A binder to the GyrI-like domain-containing protein from Corynebacterium faced a chemically mixed site, where aromatic and aliphatic side chains lay among acidic residues and stretches of loop. Covering nonpolar surface is generally favorable, but stripping water from a charge or a backbone polar group has a cost unless a new partner takes its place. The problem was to do both with side chains that fitted the space available.

The target sequence was: MTNIERHTIPAITVASLRKKVAGYHEEGNLWQEIESLLASSQAPVDVTGMAGATFHDLDFKPTDVDLEVWVQVTEPFTPNAPLECKELPEREVLRAVLHGDYSQIASVARDVDKHIAEHGMRIGAMFNIYRVGPAQNPDPNMWVTEVCFPILEG

The starting binder, a minibinder of 66 residues, was: MKSKEEKELEKKYEKAKEKAEKLLKKLKKMLKNGDDDEEEIKNILEEMSEYLVIIIEYVIYRIKNQ

Predicted complex (target, then binder):
Amino acid sequence: MTNIERHTIPAITVASLRKKVAGYHEEGNLWQEIESLLASSQAPVDVTGMAGATFHDLDFKPTDVDLEVWVQVTEPFTPNAPLECKELPEREVLRAVLHGDYSQIASVARDVDKHIAEHGMRIGAMFNIYRVGPAQNPDPNMWVTEVCFPILEG
Amino acid sequence: MKSKEEKELEKKYEKAKEKAEKLLKKLKKMLKNGDDDEEEIKNILEEMSEYLVIIIEYVIYRIKNQ
């Protein structure tokens, strides 16, 4: 059983790139694109801040996926299109912490669906926070991803 | 100037890109042909996830170390 806990994600300022893509597996391409846009916009990246991806479709879609990647910045800035600078609000989430094994995401989604059905909860668009990566530990088994499902009132 | 650890990570990243691309092509072919073998699709997605996390994390690393 996946360990799912309530947690509060703080409000942050981000540089973001959001596109309709062919499938969820295009996230890597979006990360490469935002890298170029961050450099050309001279974005004030917070090197200790959060980085993540938001999956805006509330239901699974095999194609035409509305995908956003984002990186925390230290202050608001004026980006070059299509890069955007925006505020992500403080959010209460259901959170599952993945250690190394990214293949767990499917089981996390199933466990969250069960959890919200049992408790009569509503959730918003899922997002991942990539907490620990190669800058902190070269062993991929030690990398940490937080899978977050915003809790909606009602 | 790259450290030994950075060069090793870059090699893993390049290999992960190659492997993820091959798996994506296989998945696209299955979808085009209407092949709905659920077990094979699951296996492809699970294997691709390992490579995708390496790709994602390496790019985030580069972003934070520019």

All structures and outcomes here were computed rather than measured, with effects on binding inferred from models of the complex. Each design was made from the best sequence so far, called the parent sequence, and compared with it.

In the starting model, the binder's second helix supplied most of the interface. Its Ile56, Val59, Ile60 and Ile63 surrounded target Trp31, while Ser49 and Val53 met target Tyr102. The first helix reached the target through Leu9, Tyr13 and Leu24.

According to the structural model, Y61N decreased binding to the target. Tyr61, on the second helix, had rested against Pro134 and Ala135 in a target loop. Asparagine kept those contacts and added a hydrogen bond to the Ala135 backbone. A plausible reading was that the new bond did not repay the loss of a broad ring, since a small amide covers less surface and already bonds well to water. Tyr61 was retained.

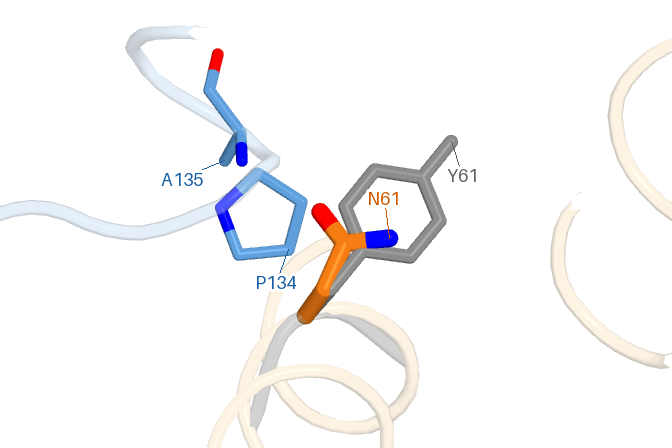
Y61N beside target Pro134 and Ala135, with the old side chain in gray, the new one in orange and target residues in blue. Here and below, any dashes link polar atoms that lie close in one sampled model; only those that persist from model to model count as bonds in the text.

Once L45Q and I56F were introduced, the design was predicted to be a far weaker binder, and it could not be placed reliably on the target. Both sites lay on the second helix. Leu45 had made no consistent target contact, whereas Ile56 had touched target Glu27, Trp31 and Tyr130. A rigid ring might have crowded those neighbors, but glutamine might also have disturbed the binder's own packing. Neither mutation was kept.

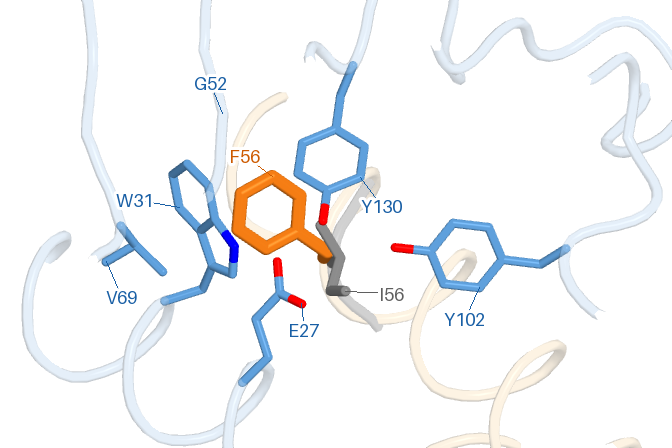
I56F overlaid on the parent pose, among target residues including Glu27, Trp31, Tyr102 and Tyr130.

Scoring I63F suggested much poorer binding, with no dependable model of the complex. Near the end of the second helix, Ile63 had sat among target Trp31, Glu35, Leu38, Val45 and Val71. Phenylalanine is also hydrophobic, so the likely difficulty was the size and flat shape of its ring in this largely nonpolar pocket. The parent sequence stood.

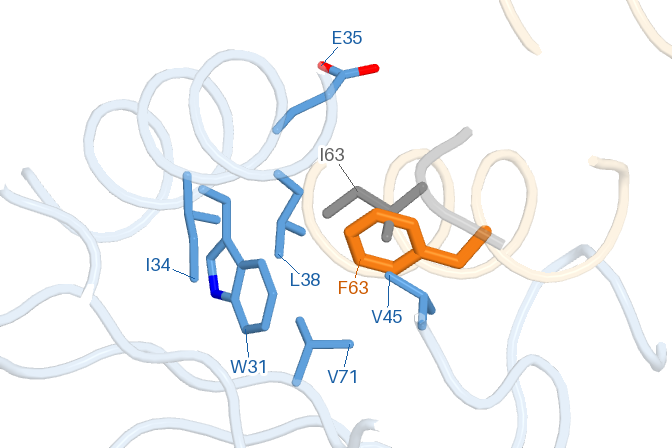
I63F overlaid on the parent pose, with target Trp31, Ile34, Glu35, Leu38, Val45 and Val71.

As a result of K64R, predicted affinity fell sharply. Lys64 had lain against target Val47 and hydrogen-bonded to the backbone of target Gly49, and arginine did the same. Farther along the helix, binder Ser49 lost touch with target Tyr102. These contacts did not explain so large a drop, but the result warned against assuming that residues of the same charge are interchangeable. Lysine stayed.

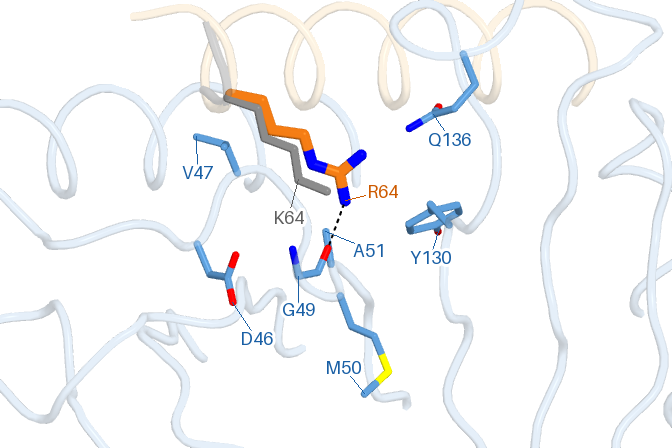
K64R near target Asp46, Val47, Gly49 and Tyr130.

The modelled interface after V59F was plausibly more stable. Val59 had touched Trp31, Gln32 and Glu35 on a target helix. Phenylalanine kept Trp31 and Gln32 but gave up Glu35, and binder Tyr13 lost its hydrogen bond to Gln32. The gain therefore probably came from the quality of the packing, with a larger nonpolar face set against the tryptophan and glutamine. This design became the parent sequence.

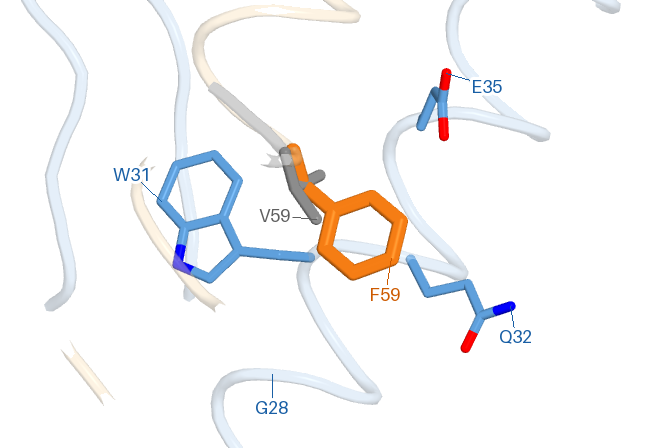
V59F with target Gly28, Trp31, Gln32 and Glu35.

The I63K mutant was expected to bind far less avidly than the parent sequence, and its position on the target was uncertain. Lysine might have seemed a partner for nearby target Glu35, but most of the isoleucine's neighbors, including Leu38, Val45 and Val71, could offer nothing to a charge. The cost of burying one was a likely explanation, and Ile63 remained.

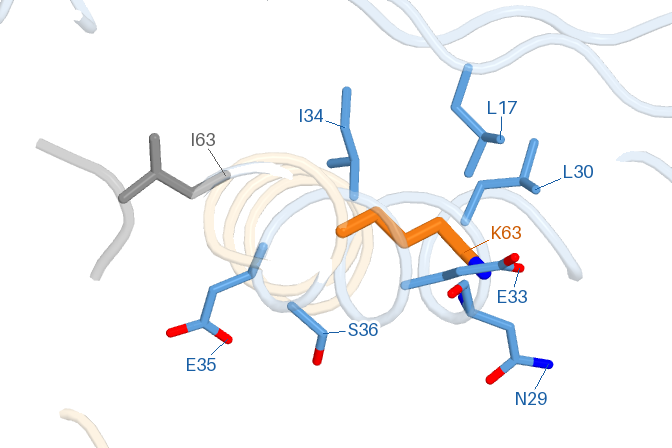
I63K overlaid on the parent pose, with target residues including Glu33, Ile34, Glu35 and Ser36.

According to the structural model, I60Y greatly decreased binding and left no trustworthy bound arrangement. Ile60, a helical turn before Ile63, had nestled between target Trp31, Ala51 and Tyr130. That space probably could not accept a longer aromatic side chain with a hydroxyl to satisfy. The mutation was dropped.

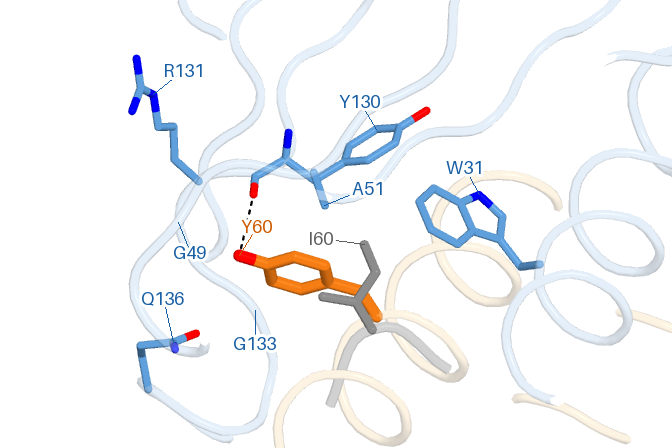
I60Y with target residues including Trp31, Ala51, Tyr130 and Gln136.

Once S49A and E57D were introduced, the design was predicted to be neither a tighter nor a weaker binder. At binder position 49, alanine kept the serine's contact with target Tyr102 but lost Ser103, which binder Glu46 picked up. At position 57, aspartate remained against target Gly133 and Pro134 and added a hydrogen bond to the Ala135 backbone, while binder Leu9 left Pro134. These small gains and losses may have cancelled. The parent sequence was unchanged.

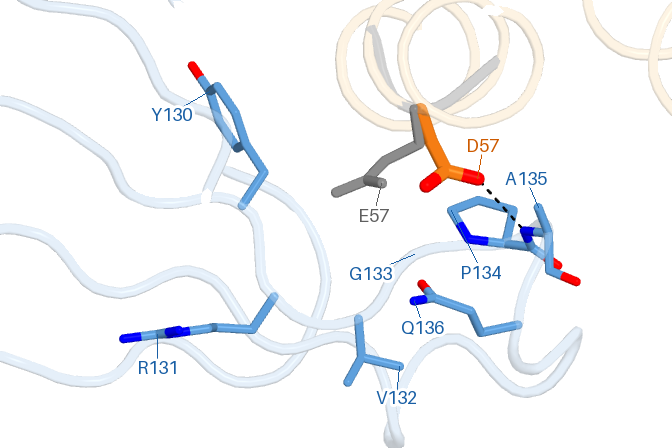
E57D beside target residues including Gly133, Pro134, Ala135 and Gln136.

Scoring F59W with I63R suggested far poorer binding, and no reliable docking emerged. Tryptophan enlarged the ring that had faced target Trp31 and Gln32, while arginine put a charge where isoleucine had met Leu38, Val45 and Val71. The earlier lysine result made arginine a reasonable suspect, though tryptophan's own effect remained unknown. Both were discarded.

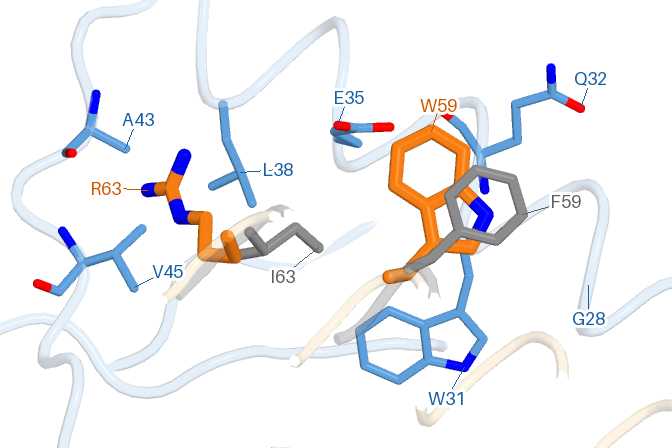
F59W and I63R overlaid on the parent pose, with target residues including Trp31, Gln32, Glu35, Leu38 and Val45.

As a result of R62E and K64A, computed affinity dropped steeply, and the binding geometry became uncertain. Binder Arg62 had formed a salt bridge with target Glu35, so glutamate would have replaced attraction with repulsion. Alanine could not supply the side-chain hydrogen bond that Lys64 had made to the target's Gly49 backbone. Either change could have been responsible, and neither was carried forward.

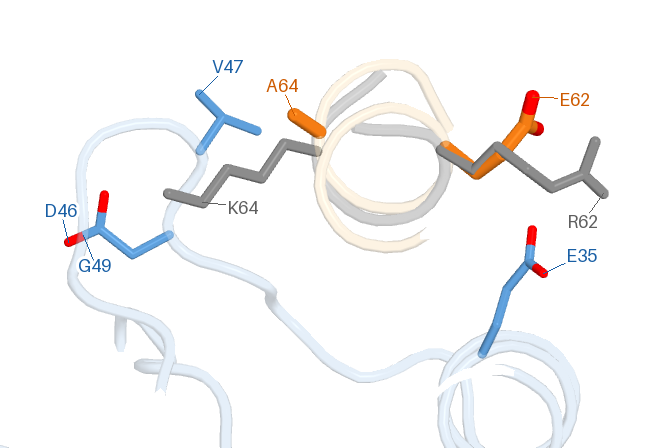
R62E and K64A overlaid on the parent pose, with target Glu35, Asp46, Val47 and Gly49.

The modelled interface after I56M and F59Y was plausibly much less stable. In the parent sequence, Ile56 had touched target Glu27, Trp31, Tyr102 and Tyr130, of which methionine kept only Trp31 and Tyr130. Tyr59 matched phenylalanine's contacts. Elsewhere, binder Ser49 left target Tyr102, while Leu9 and Glu57 gained target Trp143. A poorer fit of methionine or an awkwardly placed tyrosine hydroxyl might have been the cause. The parent sequence stayed.

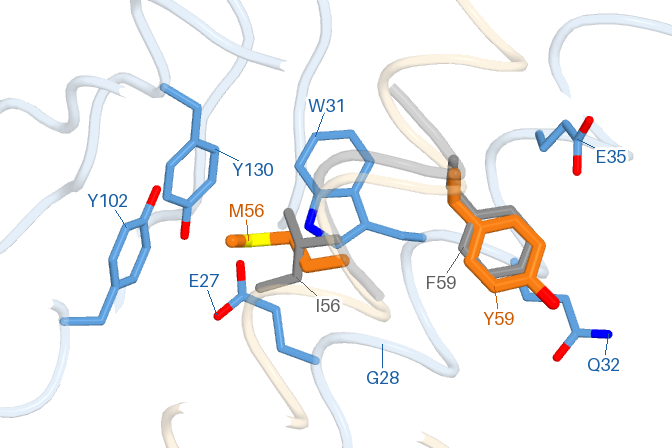
I56M and F59Y with target residues including Glu27, Trp31, Gln32, Tyr102 and Tyr130.

The I56V and I60L double mutant was expected to bind less avidly than the parent sequence. The shorter valine no longer reached target Tyr102, while leucine kept Ile60's partners, Trp31, Ala51 and Tyr130. Contacts also rearranged around the target's Pro134 loop and Trp143. Even these conservative changes may have loosened the fit, although their effects could not be separated. Both isoleucines were kept.

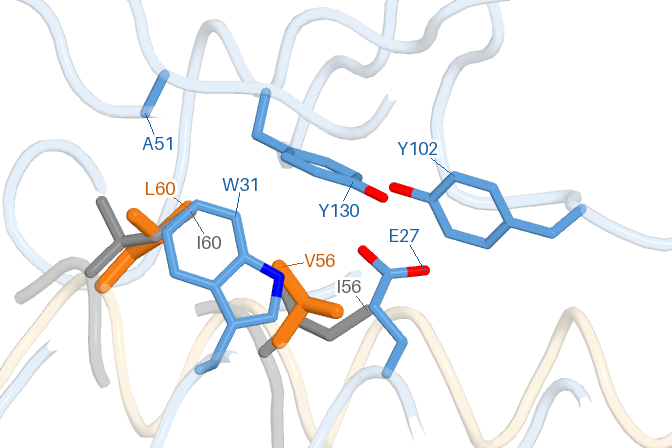
I56V and I60L with target Glu27, Trp31, Ala51, Tyr102 and Tyr130.

According to the structural model, S49Q with I56A left binding about the same. The binder, however, shifted on the target. Ala56 retained Trp31 and Tyr130 but lost Glu27 and Tyr102, and Gln49 exchanged the serine's Tyr102 and Ser103 for target Phe55 and Ile105. Binder Leu31 and Leu45 reached target Pro62 and Phe60, respectively, and binder Lys42 formed a salt bridge with target Asp113. These new contacts may have compensated, so the result did not show that alanine suited the original pose. The pair was not adopted.

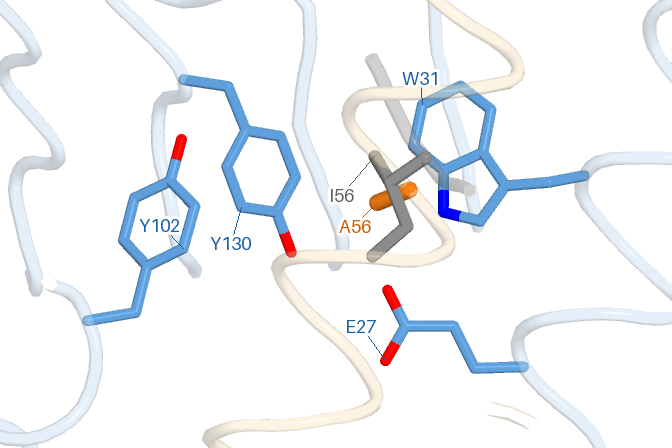
I56A with target Glu27, Trp31, Tyr102 and Tyr130.

Once E5K and L52Q were introduced, the design was predicted to be a tighter binder. On the first helix, Glu5 had only grazed target Ala135, whereas lysine lay against it and hydrogen-bonded to its backbone. Lysine's ammonium group can donate to a backbone carbonyl, as a carboxylate cannot. On the second helix, Gln52 kept leucine's contact with target Tyr102, while binder Glu50 no longer pressed against the like-charged target Asp101, though it stayed close. The new bond was an attractive explanation, but neither mutation was tested alone. Both entered the parent sequence.

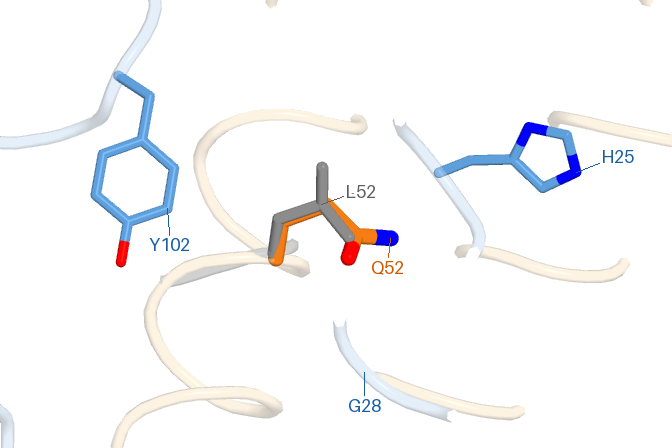
L52Q with target His25, Gly28 and Tyr102.

Scoring S49W with F59M suggested much poorer binding. Ser49 had touched target Asp101, Tyr102 and Ser103, whereas tryptophan met Tyr102 and Ile105. Binder Gln52 also left Tyr102, and Val53 left Asp101, as though the bulky ring had pushed this part of the helix away. Met59 kept target Trp31 and Gln32 and regained Glu35, but lacked phenylalanine's flat face. Either mutation could have contributed, and both were rejected.

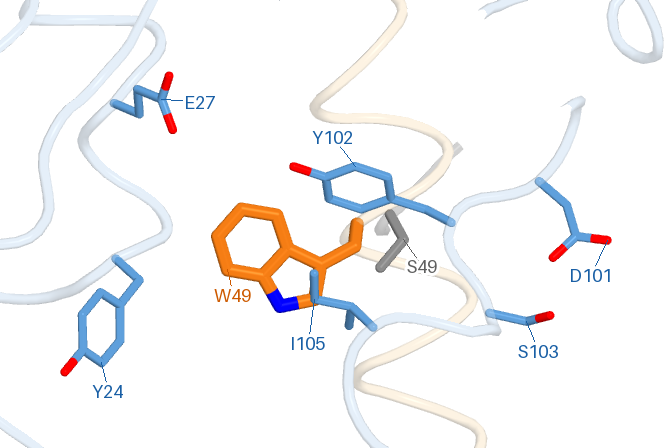
S49W with target residues including Asp101, Tyr102, Ser103 and Ile105.

As a result of I63L and K64R, predicted affinity decreased greatly. The binder moved, and Leu63 kept target Trp31 and Leu38 but lost Glu35, Val45 and Val71. Arg64 hydrogen-bonded to the backbones of target Gly49 and Tyr130 but left Val47, and binder Lys5 and Leu9 no longer rested on target Ala135. Because K64R alone had already fared badly, leucine could not be assigned the blame, despite its apparently poorer fit. The parent sequence stood.

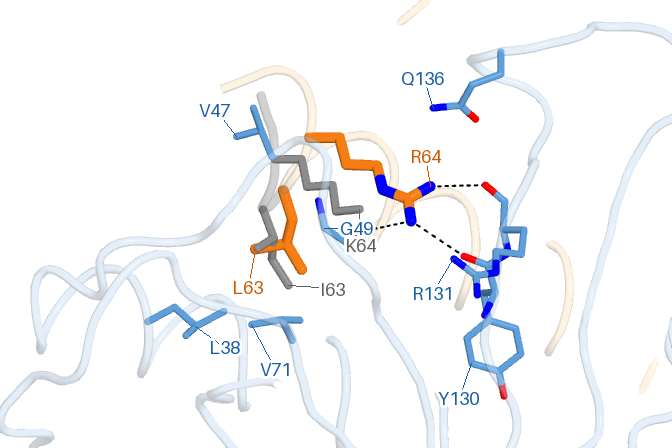
I63L and K64R with target residues including Leu38, Val47, Gly49, Val71 and Tyr130.

The best design overall carried E5K, L52Q and V59F. It was predicted to bind far better than the starting binder, and its interface was modelled with confidence.

Its sequence was: MKSKKEKELEKKYEKAKEKAEKLLKKLKKMLKNGDDDEEEIKNILEEMSEYQVIIIEYFIYRIKNQ

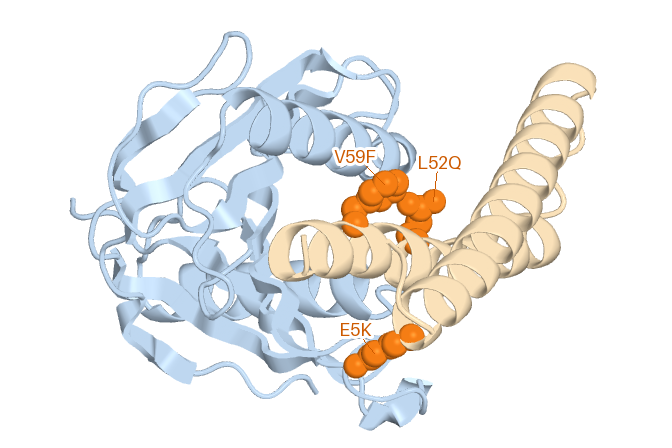
The final complex, with the target in pale blue, the binder in pale orange and side chains differing from the start as orange spheres.

Taken together, the predictions favored a closely fitted nonpolar face around target Trp31, built from isoleucines at binder positions 56, 60 and 63 and phenylalanine at 59. They argued against aromatic bulk at 60 or 63 and positive charge at 63. The evidence for isoleucine at 56 was softer, resting only on paired mutations.

Around that core, the models favored Tyr61 over asparagine beside the target's Pro134 loop, and Lys64 over arginine at the target's Gly49 backbone. Paired mutations supported keeping Arg62 opposite target Glu35, a small residue at binder position 49 for this pose, and Lys5 together with Gln52. The habit to avoid was trusting an added hydrogen bond or a conservative-looking substitution without asking whether the surrounding packing survived.